# Mutating a minibinder against ribosomal protein bL9

The target is large ribosomal subunit protein bL9 from Prochlorococcus marinus.

Target sequence: MAKRVKVVLKEDILSLGKDGDVVEVAPGYARNFLLSQQKALAVTPSVLKQVEYRLAKKAELEAAKKQEAIDFETALKTIGRFSIKKQTGEDGVLFGTVTNGDVSEAIQLATQKEIDRRNIIVPEIHETGKYKVQVKLHSEVTAEINLEVIGN

Starting binder: GEEEEEEEEEEEIEEEIEELKEQLRRAAKALKALMKRARREGKNGYPSKKIIKIFINIYKFLLKKLKKLMKKLQ

This is the structural model for those sequences.
Amino acid sequence: MAKRVKVVLKEDILSLGKDGDVVEVAPGYARNFLLSQQKALAVTPSVLKQVEYRLAKKAELEAAKKQEAIDFETALKTIGRFSIKKQTGEDGVLFGTVTNGDVSEAIQLATQKEIDRRNIIVPEIHETGKYKVQVKLHSEVTAEINLEVIGN
Amino acid sequence: GEEEEEEEEEEEIEEEIEELKEQLRRAAKALKALMKRARREGKNGYPSKKIIKIFINIYKFLLKKLKKLMKKLQ
């Protein structure tokens, strides 16, 4: 005979639920882990209202972050083409390669916004030419930019 | 020979100038739209001052490129 109590989660807990979920758990688990470590709250009308408000504000902030990434993607597309100069031989083969740091610098020059280079996916570039580069701006937004590599 | 090559280069520069003018028009339109959204949504600061400034910086960047190309035709 399993006795259960209801709690509302304050965070995502693997295999149990997401932030804001009302779950039923064993009383000891609730008392000694979830409630004591402030990972959940006892269910009351006041607590549920507070959780709803917090989750609404969180969703609003996440939507704003996504929209800002979409706006920045549009900004990158407005520039159209980013140019990078690299040393080459006469055959157009680069002495090195184009790194995600090079792309980050090109974006910073045009926008004055620094992008974490780890979010920039650069194909293997060993020659001059035109390439497409992906920039992850948000978990749901990835911009594709046009890159022109020019010899000097 | 050389005269024909110069005419081709000038045509390429003129084409790039027209492309930059179009890009500037698109940037200005995007900025105007962002400022309208900022007026409507107010209190939470979205669109943020940061994204608006990015579009301003892009406009300045494109304008600087356009001026540089126009000097090449002089």

Every structure and binding outcome here comes from computation rather than experiment.

## Trial 1: Ile54→Trp

Consider Ile54→Trp: relative to the parent, here the starting binder, predicted affinity is lowered. Ile54, on the binder's second helix, rests against target Phe72, Thr111 and Lys113. Tryptophan trades Thr111 for target Glu68, and binder Ile51 loses Phe72, suggesting that the large ring crowds the site. The parent stays.

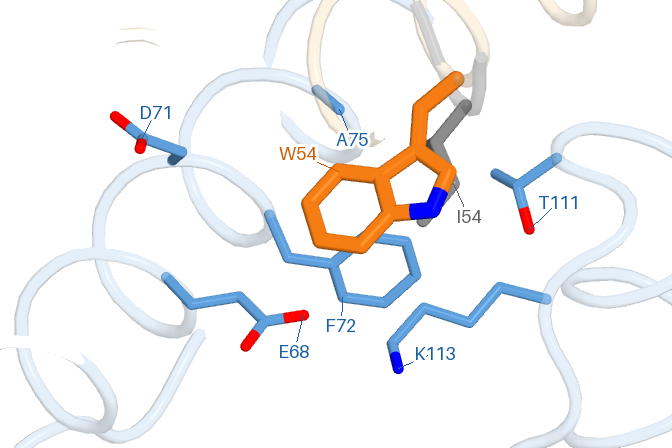
Ile54→Trp, with the old side chain gray, the new one orange and target residues, including Glu68, Phe72 and Thr111, blue. These views use one predicted model apiece and draw its polar contacts as dashes; a bond that most other predictions lack is treated as absent in the text.

## Trial 2: Leu34→Pro + Asn57→Ser

With Leu34→Pro + Asn57→Ser, modelled binding is about the same. On the first helix, proline gives up a faint contact with target Asp71. On the second, serine still touches target Thr111 and Gln112 but lacks asparagine's hydrogen bond to the Thr111 backbone. Binder Tyr46 also loses contacts, so the interface does not explain the tolerance. Neither mutation is kept.

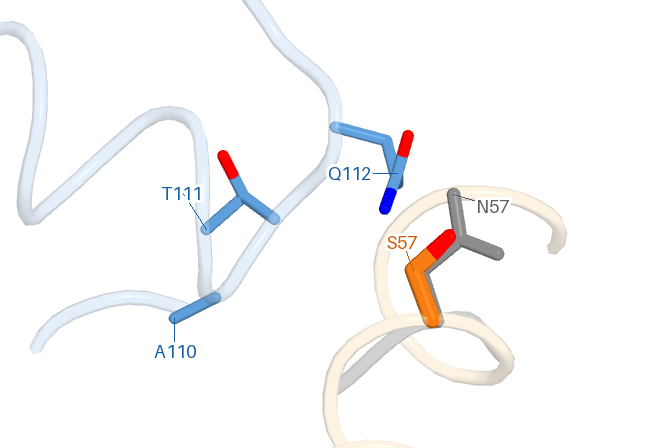
Asn57→Ser beside target Ala110, Thr111 and Gln112.

## Trial 3: Glu16→Asp + Ile54→Leu

Glu16→Asp + Ile54→Leu produces looser predicted binding than the parent. Asp16, on the first helix, turns a marginal contact with target Arg81 into a salt bridge, while leucine exchanges target Lys113 for Ala75. Binder Arg37 loses its bridge to target Asp71, and binder Ile51 leaves target Phe72. Those losses may outweigh the gain, and the pair is dropped.

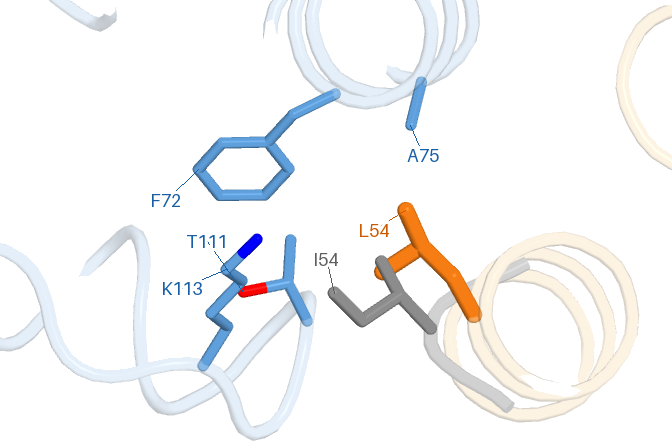
Ile54→Leu among target Phe72, Ala75, Thr111 and Lys113.

## Trial 4: Ile54→Val

With Ile54→Val in place, the binder is predicted to bind better. Valine branches like isoleucine but is one carbon smaller, and it still reaches target Phe72, Thr111 and Lys113, so it may fit with less strain. Binder Lys50 also no longer sits near the like-charged Lys113, although that relief was not enough in trial 3. This design becomes the parent.

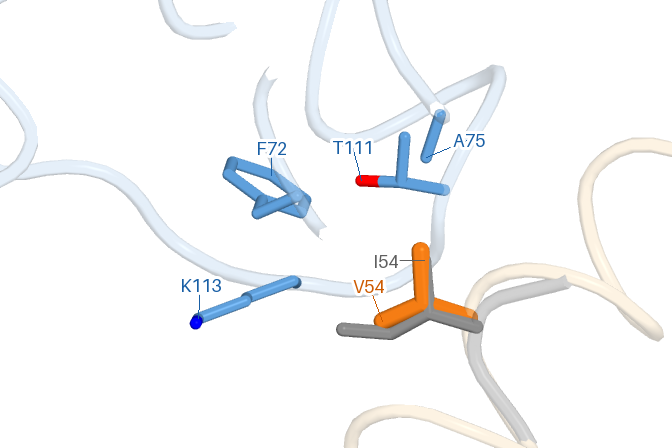
Ile54→Val among target Phe72, Ala75, Thr111 and Lys113.

## Trial 5: Glu19→Ser

Judged against the parent, Glu19→Ser confers no clear change in computed binding. This first-helix glutamate forms a salt bridge with target Arg81, whereas serine makes no lasting contact. The bridge seems to add little, perhaps because water competes for both charges. Glu19 stays.

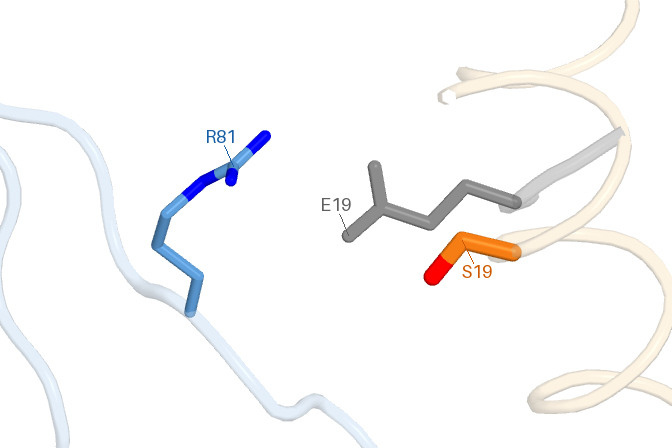
Glu19→Ser with target Arg81.

## Trial 6: Ile51→Asn + Phe55→Arg

Ile51→Asn + Phe55→Arg is predicted to disfavor complex formation. The two original second-helix side chains cover target Glu68, Asp71, Phe72, Thr74 and Ala75. Their replacements instead make hydrogen bonds, asparagine to Glu68 and arginine to the Asp71 backbone. These probably cannot repay the lost nonpolar packing, though neither mutation is tested alone. The parent stands.

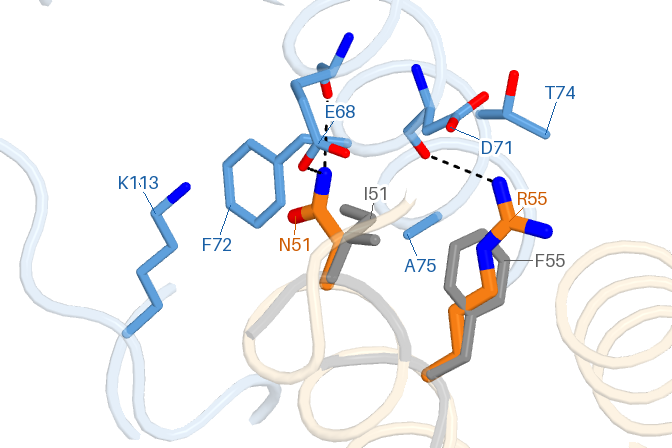
Ile51→Asn + Phe55→Arg facing target Glu68, Asp71, Phe72, Thr74 and Ala75.

## Trial 7: Val54→Ile + Phe61→Leu

Consider Val54→Ile + Phe61→Leu: predicted affinity falls far below the parent's. Isoleucine keeps valine's partners but reverses trial 4. Further along the second helix, phenylalanine lies against target Leu109 and Ala110, which leucine only grazes. Binder Asn57 also loses its hold on target Thr111. Both mutations may contribute, and both are discarded.

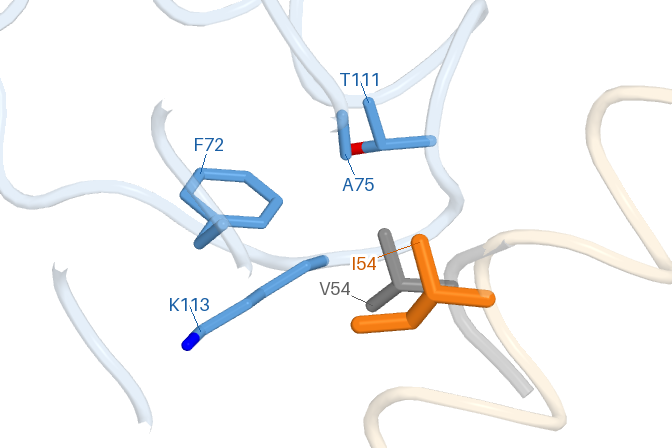
Val54→Ile among target Phe72, Ala75, Thr111 and Lys113.

## Trial 8: Val54→Ala + Phe61→Met

With Val54→Ala + Phe61→Met, binding is expected to be compromised. Alanine keeps target Thr111 but falls short of Phe72 and Lys113. Methionine keeps target Ala110 and swaps Leu109 for Ile79. An underfilled site at binder position 54 is a plausible cause, but so is the missing aromatic ring at 61. The parent stays.

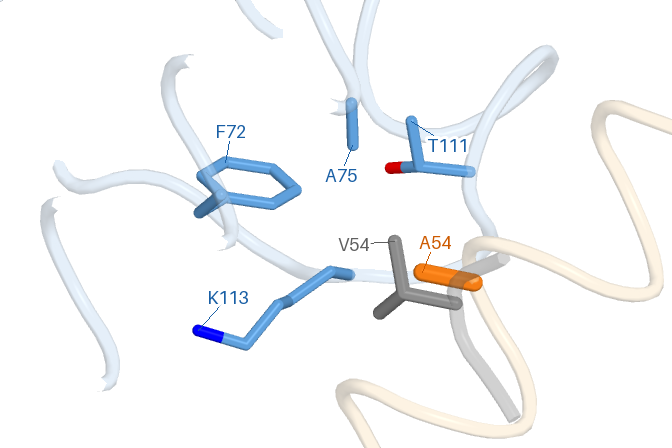
Val54→Ala with target Phe72, Ala75, Thr111 and Lys113.

## Trial 9: Val54→Leu + Phe55→Val

Val54→Leu + Phe55→Val produces far looser predicted binding. In the parent, these neighbors span target Asp71, Phe72, Thr74, Ala75, Thr111 and Lys113. The mutant cannot be placed reliably on the target, so there are no new contacts to interpret. Reshaping both side chains may spoil the central fit, and neither is kept.

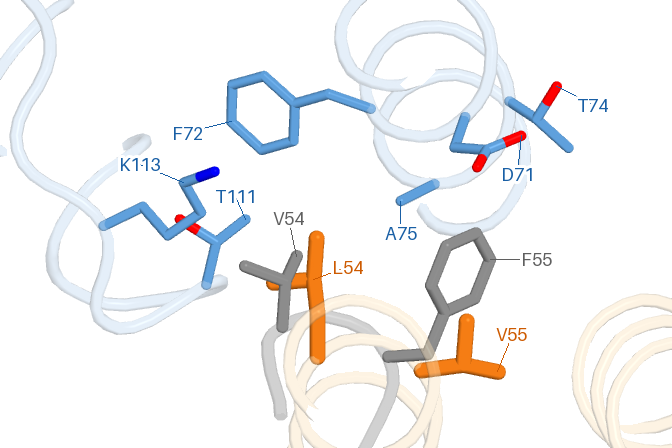
Val54→Leu + Phe55→Val with target Asp71, Phe72, Ala75 and Thr111.

## Trial 10: Gln23→Asn + Lys65→Arg

With Gln23→Asn + Lys65→Arg in place, the modelled binder binds better. On the first helix, Gln23 hydrogen-bonds to the backbone of target Ile79; the shorter asparagine bonds to that of Thr78 and nestles against it. On the second helix, Arg65 reaches the backbone of target Arg81, where lysine has no stable partner. Binder Ile58 also gains target Thr78. Either mutation could help secure this edge, and both join the parent.

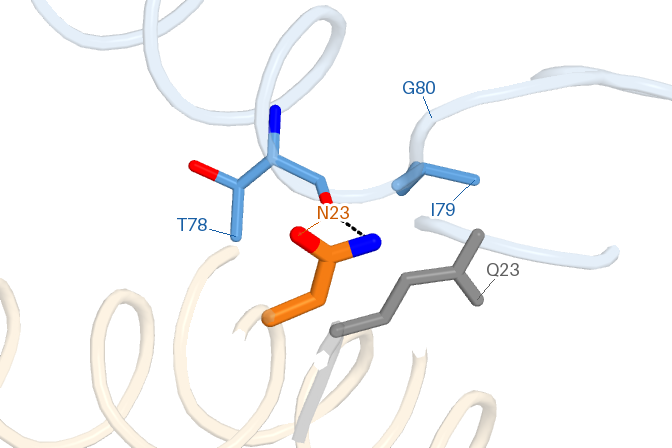
Gln23→Asn beside target Thr78, Ile79 and Gly80.

## Trial 11: Tyr46→Met + Lys50→Arg

Judged against the parent, Tyr46→Met + Lys50→Arg confers improved predicted binding. Tyr46, in the binder's loop, touches target Ala64, Gln67, Glu68 and Asp71, and methionine holds none of them. On the second helix, Arg50 forms a salt bridge with Glu68, which lysine only brushes. Binder Glu19, Asn23 and Arg26 gain polar contacts with target Arg81, Ile79 and Lys77, respectively, while a few other contacts disappear. The benefit may come from the new bridge or from a resettled binder. Both mutations are carried forward.

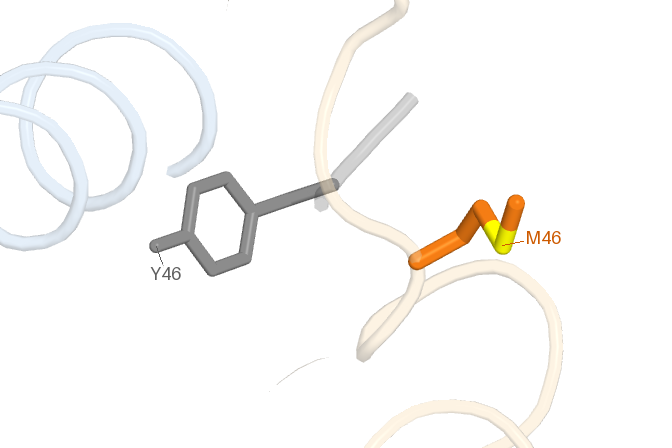
Tyr46→Met, with the old binder laid onto the new pose and no target residue near enough to draw.

## Trial 12: Ala27→Glu + Ser48→Asp

Ala27→Glu + Ser48→Asp is expected to disfavor complex formation. First-helix position 27 touches target Thr78 with either side chain. In the loop, aspartate replaces a glancing serine contact with a negative charge near target Glu68. Repulsion is a reasonable explanation, though it is not isolated. The parent stands.

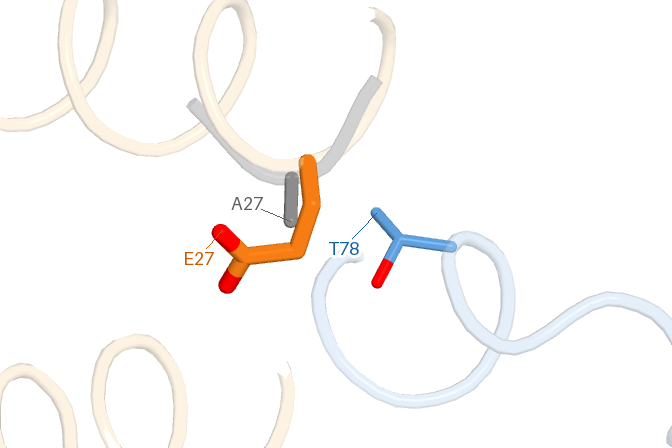
Ala27→Glu beside target Thr78.

## Trial 13: Glu16→Gln + Ile58→Val

Consider Glu16→Gln + Ile58→Val: predicted affinity is neither clearly raised nor lowered. Binder position 16 stays at the fringe of target Arg81. On the second helix, valine retains target Ile79 and Thr111 but loses Ala75 and a backbone hydrogen bond with Ala110. The remaining contacts seem sufficient, but the pair is not adopted.

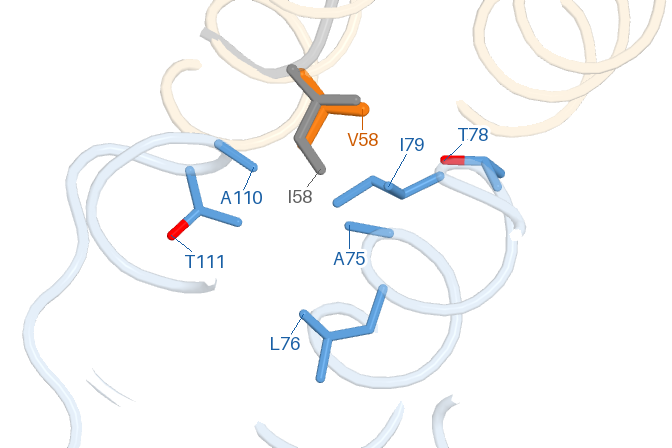
Ile58→Val among target Ala75, Ile79, Ala110 and Thr111.

## Trial 14: Ile58→Val

With Ile58→Val alone, computed binding is essentially untouched. Valine again keeps target Ile79 and Thr111 while losing Ala75 and Ala110. Removing one carbon, which helps at binder position 54, thus appears neutral here. Ile58 stays.

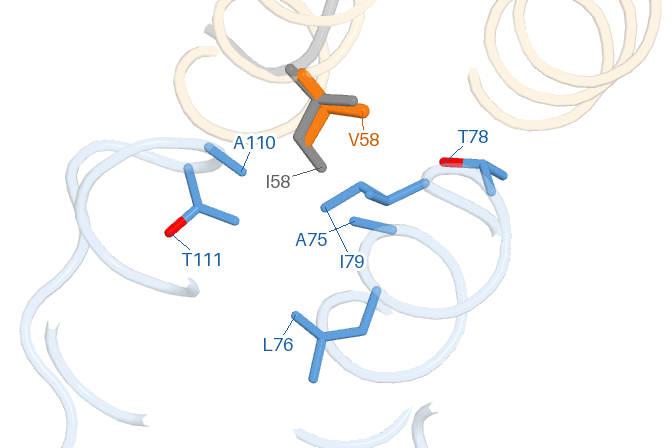
Ile58→Val with target Ala75, Thr78, Ile79 and Thr111.

## Trial 15: Ser48→Arg + Asn57→Leu

Ser48→Arg + Asn57→Leu produces much looser modelled binding. Arginine replaces serine's faint contact with target Glu68 by a salt bridge to Asp71. Leucine keeps target Gln112 but loses Thr111 entirely, and binder Ala27, Leu34 and Arg37 each lose a packing contact. Since Ser57 lacks the Thr111 hydrogen bond without evident cost in trial 2, the wider loss of packing is the likelier cause. Either mutation could be responsible, and both are dropped.

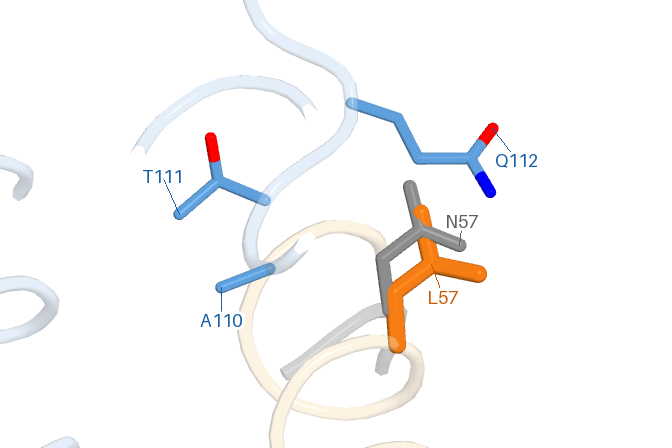
Asn57→Leu beside target Ala110, Thr111 and Gln112.

## Trial 16: Glu16→Gln + Asn44→Lys

Glu16→Gln + Asn44→Lys is predicted to leave complex formation about the same. Binder Glu16 and loop residue Asn44 only skim target Arg81 and Glu60, respectively, and their replacements make no lasting contact. Both positions look peripheral, and the parent stays.

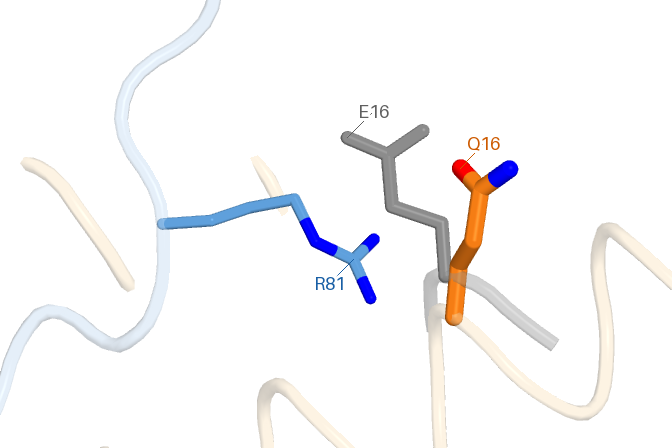
Glu16→Gln with target Arg81.

## The final design

The best design, from trial 11, carries Gln23→Asn + Tyr46→Met + Lys50→Arg + Ile54→Val + Lys65→Arg. It has a confidently modelled interface and is predicted to bind far better than the starting binder.

Final binder: GEEEEEEEEEEEIEEEIEELKENLRRAAKALKALMKRARREGKNGMPSKRIIKVFINIYKFLLKRLKKLMKKLQ

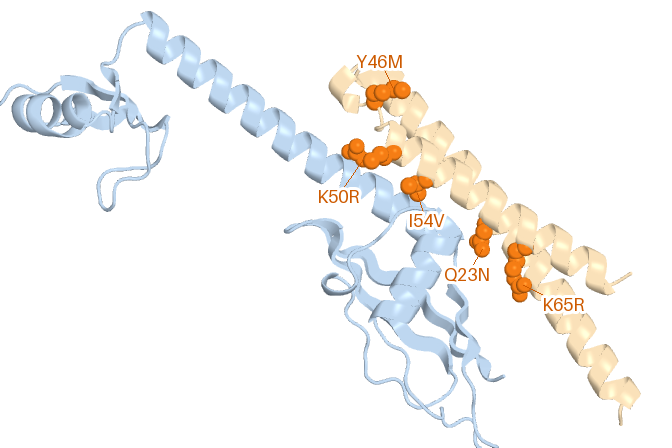
The final complex, with the target pale blue, the binder pale orange and side chains that differ from the start as orange spheres.

## What this target wants

The predictions favor a nonpolar stripe on the binder's second helix, formed by Ile51, Val54, Phe55, Ile58 and Phe61, across target Phe72, Ala75, Ile79 and Leu109 to Thr111. The clearest preference is at binder position 54, where valine beats isoleucine and tryptophan does worse still. Position 58 accepts isoleucine or valine. Paired mutations suggest keeping isoleucine at 51, phenylalanine at 55 and 61, and a small polar residue at 57 against target Thr111.

Around this stripe, the favored design pairs binder Arg37 and Arg50 with target Asp71 and Glu68, while binder Asn23 and Arg26 hydrogen-bond to the target backbone. Binder positions 16, 19 and 44 appear tolerant. The predictions argue against a bulky residue at 54, polar replacements at 51 and 55 together and, more tentatively, an acid near target Glu68. They also discourage giving up packing for an extra salt bridge.